Mutating a minibinder against a bacterial thioesterase family protein

The target is a thioesterase family protein from Agrobacterium vitis.

Target sequence: MNDLLPVNLEARSTLLIEFVFTIRKRHLATTLGGDEDVIATAVLIHWAELAATQLLKERYEGSYRTSVGTVVEIKHIASALLHEKITVRVQLMRLVLGIARFSIDITAQDSGRLLMQGSHERKVNTE

Starting binder sequence: MSAAARQELIARRLARELLGDRRVRMPLRHRSNDRIEFFEFTVNYYDDDEDDDAILIIRVYRAKQ

A model of the two together, with the target as the first chain:
Amino acid sequence: MNDLLPVNLEARSTLLIEFVFTIRKRHLATTLGGDEDVIATAVLIHWAELAATQLLKERYEGSYRTSVGTVVEIKHIASALLHEKITVRVQLMRLVLGIARFSIDITAQDSGRLLMQGSHERKVNTE
Amino acid sequence: MSAAARQELIARRLARELLGDRRVRMPLRHRSNDRIEFFEFTVNYYDDDEDDDAILIIRVYRAKQ
Repeated sequence: MNDLLPVNLEARSTLLIEFVFTIRKRHLATTLGGDEDVIATAVLIHWAELAATQLLKERYEGSYRTSVGTVVEIKHIASALLHEKITVRVQLMRLVLGIARFSIDITAQDSGRLLMQGSHERKVNTE
Repeated sequence: MSAAARQELIARRLARELLGDRRVRMPLRHRSNDRIEFFEFTVNYYDDDEDDDAILIIRVYRAKQ
């Protein structure tokens, strides 16, 4: 993180969450039943859902009760290896009648290489 | 309660959910300009399963009115 704020929020979005995770053996496809020692697609999706959920908690604060994922539309563009750091960026694009739509962008932290891009929808319940 | 204090409570709850009950230091970096407010929490922790250090970072960007 340098002194410049990383900013290019779309006109309709007022909230963005980034998580940085470290890839460990438990996150690799081989640990989850696949064949390659690279980050599992399912783990990247899970991390994106966690970020989207956190974003909704930030948006609704104390009125947040629960949410459930309803749509995942992604492309897993490139792989990442054990010990790499991954930036998971989730941005709220639309929230209407309890249906939230997010953009997902996942990159390797050091190189900026795009690993996954897509969208996610969640149904949120509040009080 | 200040915005920064509120943000820290939320981030600590999330870190507990992701890393479990462990004692972690979570320094806050808080920056803003006339368009964006930014919070960054950095957690360096020892990952017992990997016998190695790891990092979790949580960044929140809020547009100002």

Every structure and binding outcome here comes from computation, and none has been measured.

We begin with E37T/A63E, which is predicted to weaken binding greatly. The binder's E37 has no stable target contact, while A63, on its third strand, pairs backbone to backbone with the target's T14 and packs against it. The mutant has no reliable placement on the target, so we cannot say which mutation matters. The starting design remains the current lead.

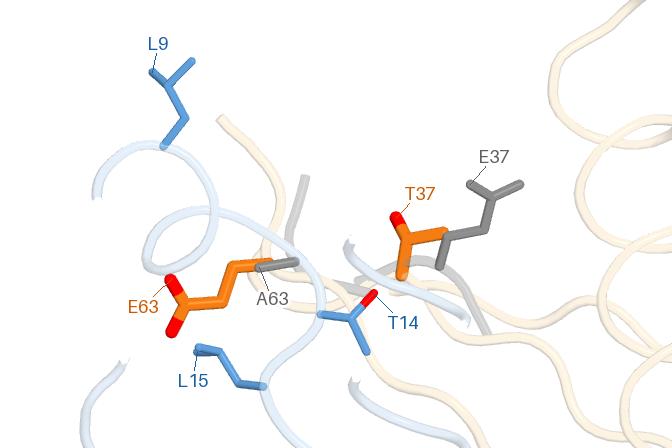
A63E and E37T near target L9, T14 and L15, with old side chains gray, new ones orange and target residues blue. Dashes in these pictures mark polar contacts in a single prediction; the description keeps to bonds found in a majority of the models.

With I55P/Y61F/A63E, computed binding drops steeply, and again no dependable complex emerges. In the current lead, I55 hydrogen-bonds through its backbone to target T22, and Y61 hydrogen-bonds to target E18. Phenylalanine lacks tyrosine's hydroxyl, and proline has no backbone NH to donate. Proline is therefore a plausible suspect in a pairing strand, though it is not tested alone.

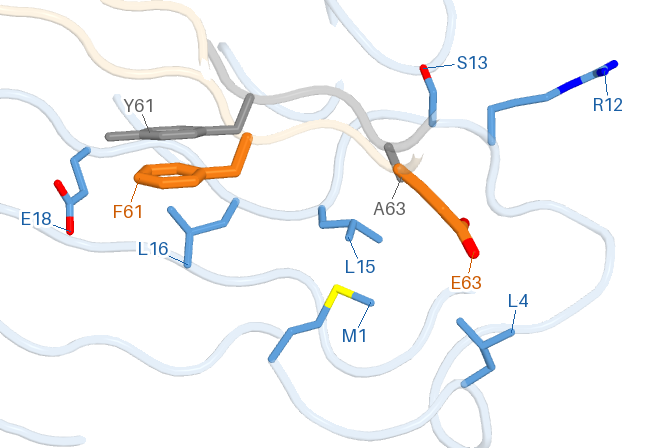
Y61F and A63E with target residues including S13, L15, L16 and E18.

R29H/D47E/E50Q is far inferior by the score. Binder R29 has no lasting target contact, but the other two sit in an acidic loop: D47 forms salt bridges with target R24 and R26, and E50 lies against target R24 and K25. Lengthening one acid and neutralizing the other may spoil the match to this basic patch, but the mutant's position is too uncertain to tell.

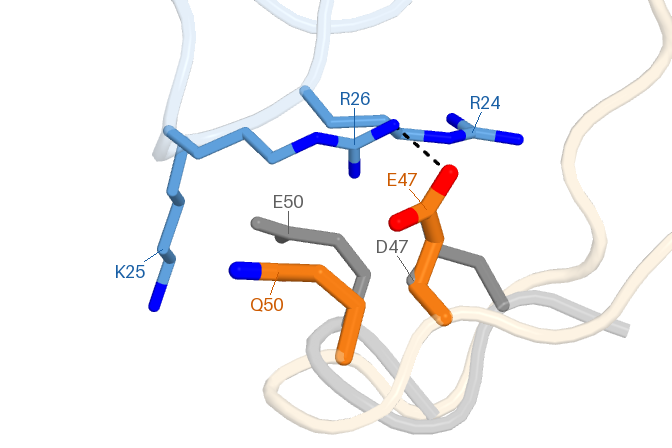
E50Q and D47E beside target R24, K25 and R26.

Next, I55E/L56I/I57Y is predicted to weaken binding severely. These consecutive residues of the third strand pack against target K85, F21 and V20, respectively. The mutations add a charge, move a branch point and introduce a large ring. Any of these could disturb the fit, and the model finds no convincing arrangement.

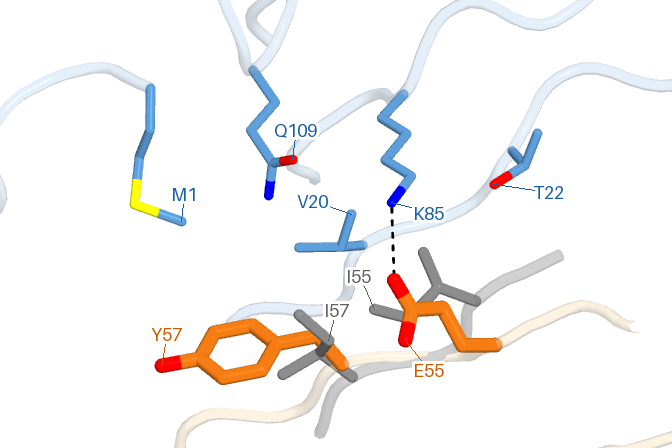
I57Y and I55E near target V20, T22, K85 and Q109.

For I10T/R29I/D53E, computed binding goes far down, leaving no trustworthy complex. I10, on the binder's helix, rests against target E58, and threonine offers less nonpolar surface and suits a helix less well. Binder D53 bonds to target R24 through its backbone, and R29 has no regular partner, so contacts say little about those two mutations.

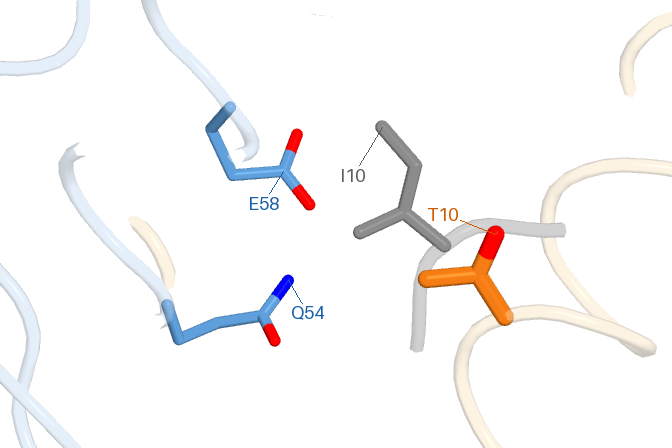
I10T beside target Q54 and E58.

L18S/V60E/A63V also proves much inferior by the score. In the current lead, helix residue L18 packs against target F21, and strand residue V60 against target I17. A small polar serine and a charged glutamate probably suit those oily partners poorly, while valine adds bulk next to target T14. With the mutant's placement unresolved, this remains an inference.

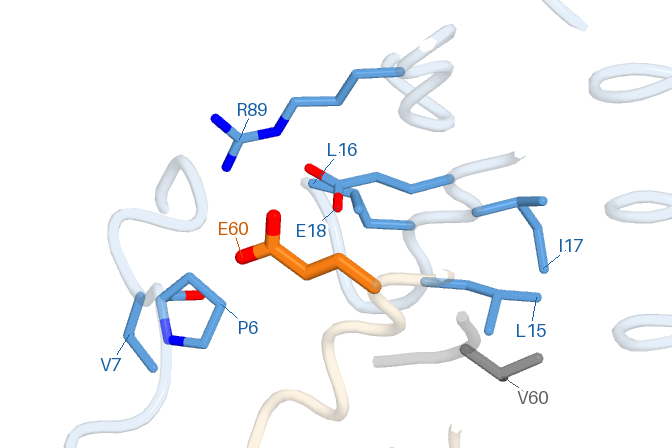
V60E, laid onto the current lead's pose, near target L15, L16, I17 and E18.

Now take E50D/Y61R, for which computed binding falls sharply. Aspartate shortens the loop's reach toward target R24 and K25. Arginine replaces a ring that lies against target P6, L16 and E18, and although it could in principle pair with that glutamate, it gives up aromatic packing. No credible complex is predicted, and the current lead stays.

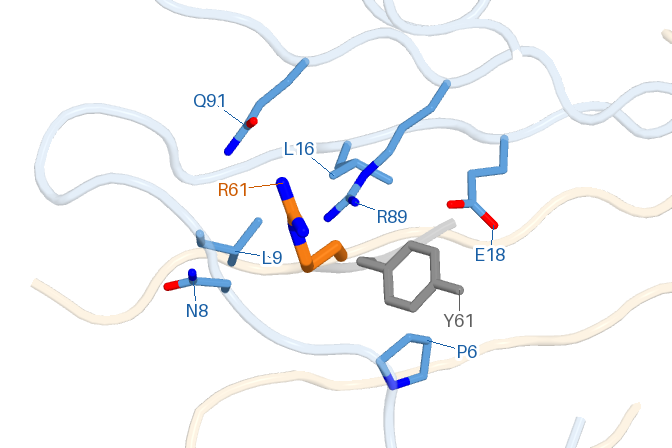
Y61R, laid onto the current lead's pose, near target P6, L16 and E18.

Q7A/A54P/Y61F is predicted to strengthen binding greatly, and it becomes the current lead. Binder A7 gives up glutamine's hydrogen bond to target E58. In the loop before the third strand, A54 only grazes the target, whereas P54 packs against target R24 and may stiffen the approach to the strand. F61 loses its contacts with target P6 and E18, keeps its packing and backbone pairing with L16, and picks up L4.

The helix adjusts too: I10 reaches target I17, R13 meets target Q54, and L14 trades Q54 for target L50. Binder D53 loses its bond to target R24, and I57 its packing on target V20. Better nonpolar packing may outweigh these losses, but no single mutation can claim the gain. All three are carried forward.

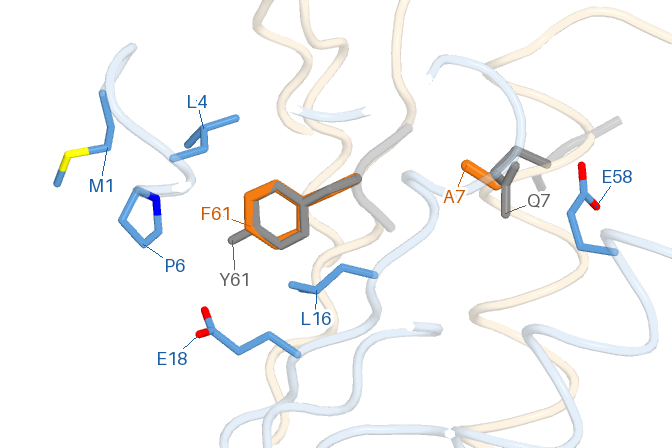
Y61F and Q7A with target residues including L4, L16, E18 and E58.

Against this new lead, R31E/S32D/L56M is far inferior by the score and has no well-defined placement. Binder R31 and S32 have no consistent target contact here, so the interface does not explain what the added negative charge does. L56 packs against target F19 and F21, and a more flexible methionine may fill that space less snugly.

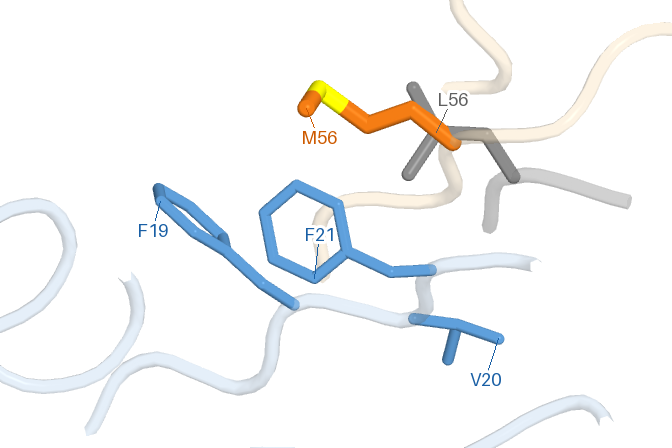
L56M beside target F19, V20 and F21.

N33T/I55V/F61Y is predicted to weaken binding substantially. Binder position 33 stays out of contact. Y61 regains the hydrogen bond to target E18 but leaves L4. The shorter V55 merely brushes target V20, without isoleucine's packing on target K85 or its backbone bonds to T22. Loosening that end of the strand may cost more than the restored hydrogen bond supplies.

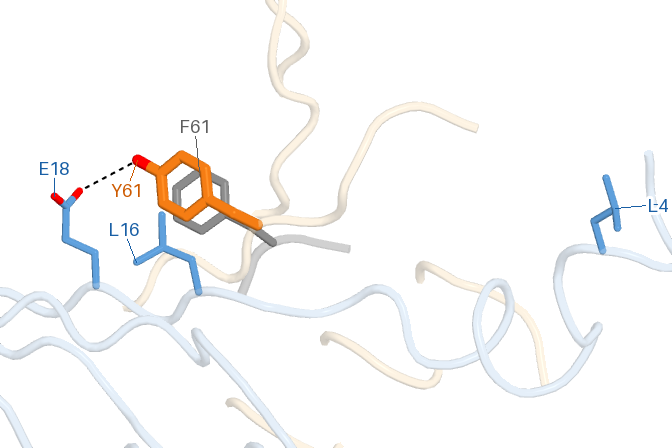
F61Y beside target L4, L16 and E18.

With R6Y/L14M/L56Y, computed binding goes down heavily, and the model cannot place the binder with confidence. Tyrosine cannot reproduce the salt bridges from binder R6 to target E58 and E61. The two leucines both pack against target F19, one from the helix and one from the strand, so changing their shapes together may disrupt a shared hydrophobic cluster.

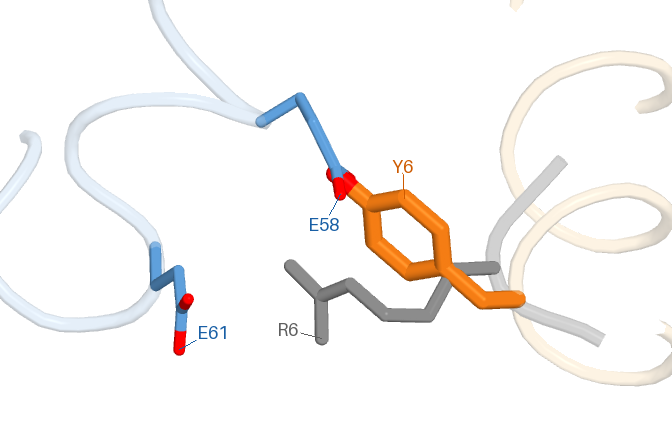
R6Y, laid onto the current lead's pose, beside target E58 and E61.

V60F/F61W comes out much inferior by the score. Locally, the larger rings find partners: F60 packs against target I17, and W61 against target L16 and E18, though no longer L4. But binder I10 loses its own contact with I17, and I55 loses its backbone bonds to target T22. The extra bulk may shift the strand, gaining contacts at one end at the expense of the other.

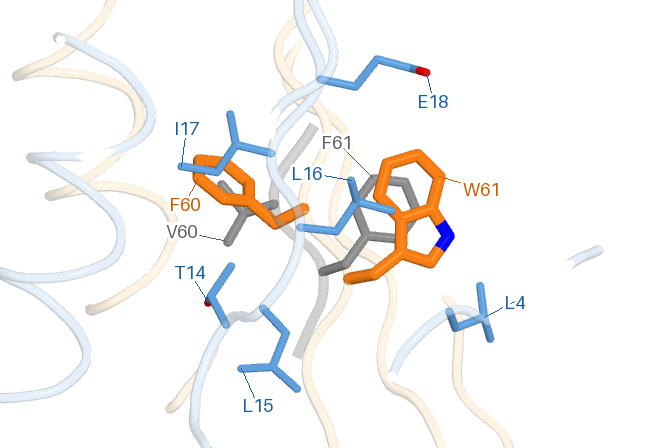
F61W and V60F with target residues including L4, L16, I17 and E18.

R13T/D47E is predicted to weaken binding by a wide margin, with no reliable complex to inspect. Threonine is probably too short to replace binder R13 against target Q54. Glutamate keeps the charge of D47 but may misplace it relative to target R24 and R26. Both mutants containing D47E have fared badly, though each also carries other mutations.

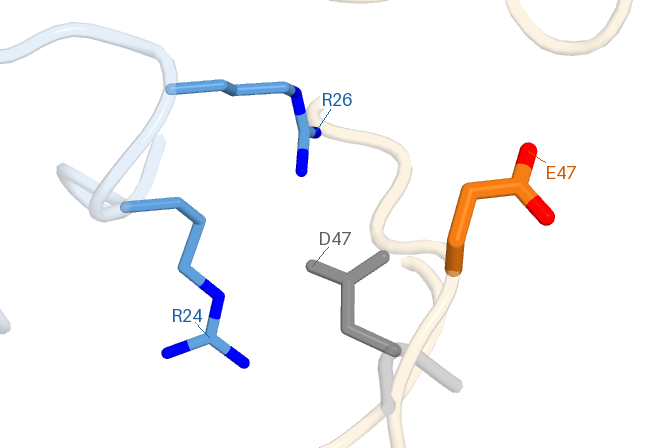
D47E, laid onto the current lead's pose, beside target R24 and R26.

For I10N/I57W/F61M, computed binding again goes far down. Asparagine puts a polar group where binder I10 packs against target I17 and E58. Tryptophan adds bulk where the strand pairs with target V20, and methionine removes the ring lying against target L4 and L16. Each could be costly, and the uncertain placement does not separate them.

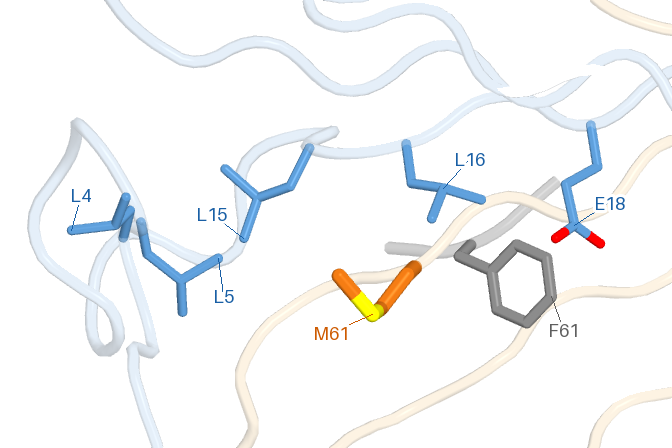
F61M near target L4, L5, L15, L16 and E18.

R62M/A63E is predicted to strengthen binding, and both mutations join the current lead. Binder R62 packs against target L15 and forms a salt bridge with E58, whereas M62 lies against target R12 and T14. Position 63 leaves target A11 and T14, and as glutamate it pairs its backbone with target S13 and packs against L15. Binder L14 also regains target Q54.

The strand's end seems to settle differently, with extra backbone pairing perhaps making up for the lost salt bridge. Notice that A63E, like Y61F, appears earlier among mutants with much weaker predicted binding. A poor combination does not rule out each of its members.

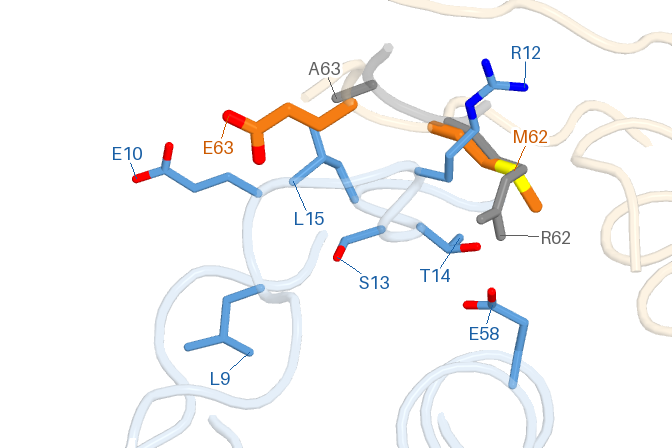
A63E and R62M with target residues including R12, S13, T14, L15 and E58.

A3V/E37S/K64E is far inferior by the score and is not kept. In the current lead, all three positions meet target R12: A3 packs against it, E37 forms a salt bridge, and K64 touches it lightly. None of the replacements holds a stable target contact. Farther away, binder R22 comes close to target R26, a like charge, while D52 loses its hydrogen bond to target H83 and P54 leaves target R24. Releasing R12 may unsettle the wider interface.

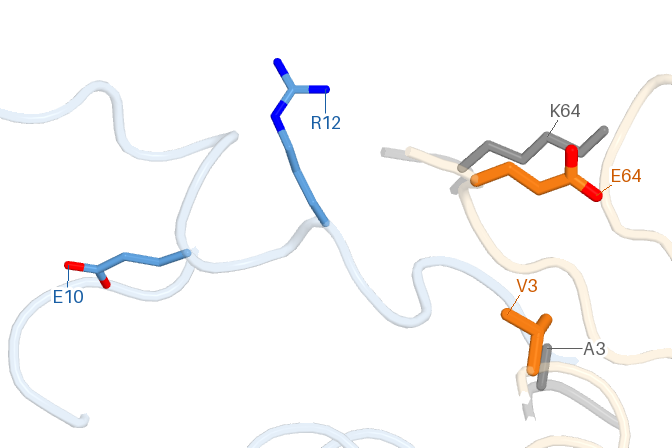
A3V and K64E near target E10 and R12.

The best design overall is thus Q7A/A54P/Y61F/R62M/A63E, with a confidently modelled interface and predicted binding far stronger than at the start.

Final binder sequence: MSAAARAELIARRLARELLGDRRVRMPLRHRSNDRIEFFEFTVNYYDDDEDDDPILIIRVFMEKQ

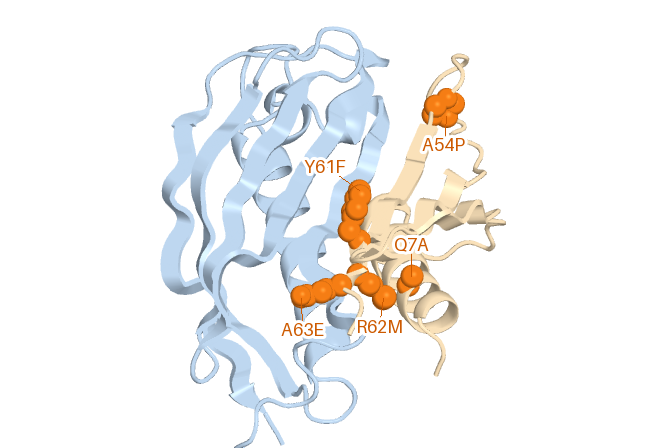
The whole final complex, with the target pale blue, the binder pale orange and side chains that differ from the start as orange spheres.

So what does this target want? The predictions favor a binder strand, positions 55 to 63, that pairs backbone to backbone along target S13 to T22. They favor isoleucine at 55 and 57, leucine at 56 against target F19 and F21, arginine at 59 for target E18, and phenylalanine at 61 against target L16, with proline just before the strand and methionine and glutamate at 62 and 63. Alongside, the helix supplies aliphatic side chains at 10, 14, 18 and 19 for target I17, F19, F21, W47 and L50.

Around that core, the predictions favor complementary charges: binder R6 for target E58 and E61, binder E37 for target R12, and the acidic loop with D47, E50 and D52 for the patch around target R24 and R26. Since every mutant combines mutations, the cautions are tentative. Avoid polar replacements for the helix's hydrophobic contacts, larger rings or proline within the pairing strand, and removing or resizing the acids that face the target's arginines.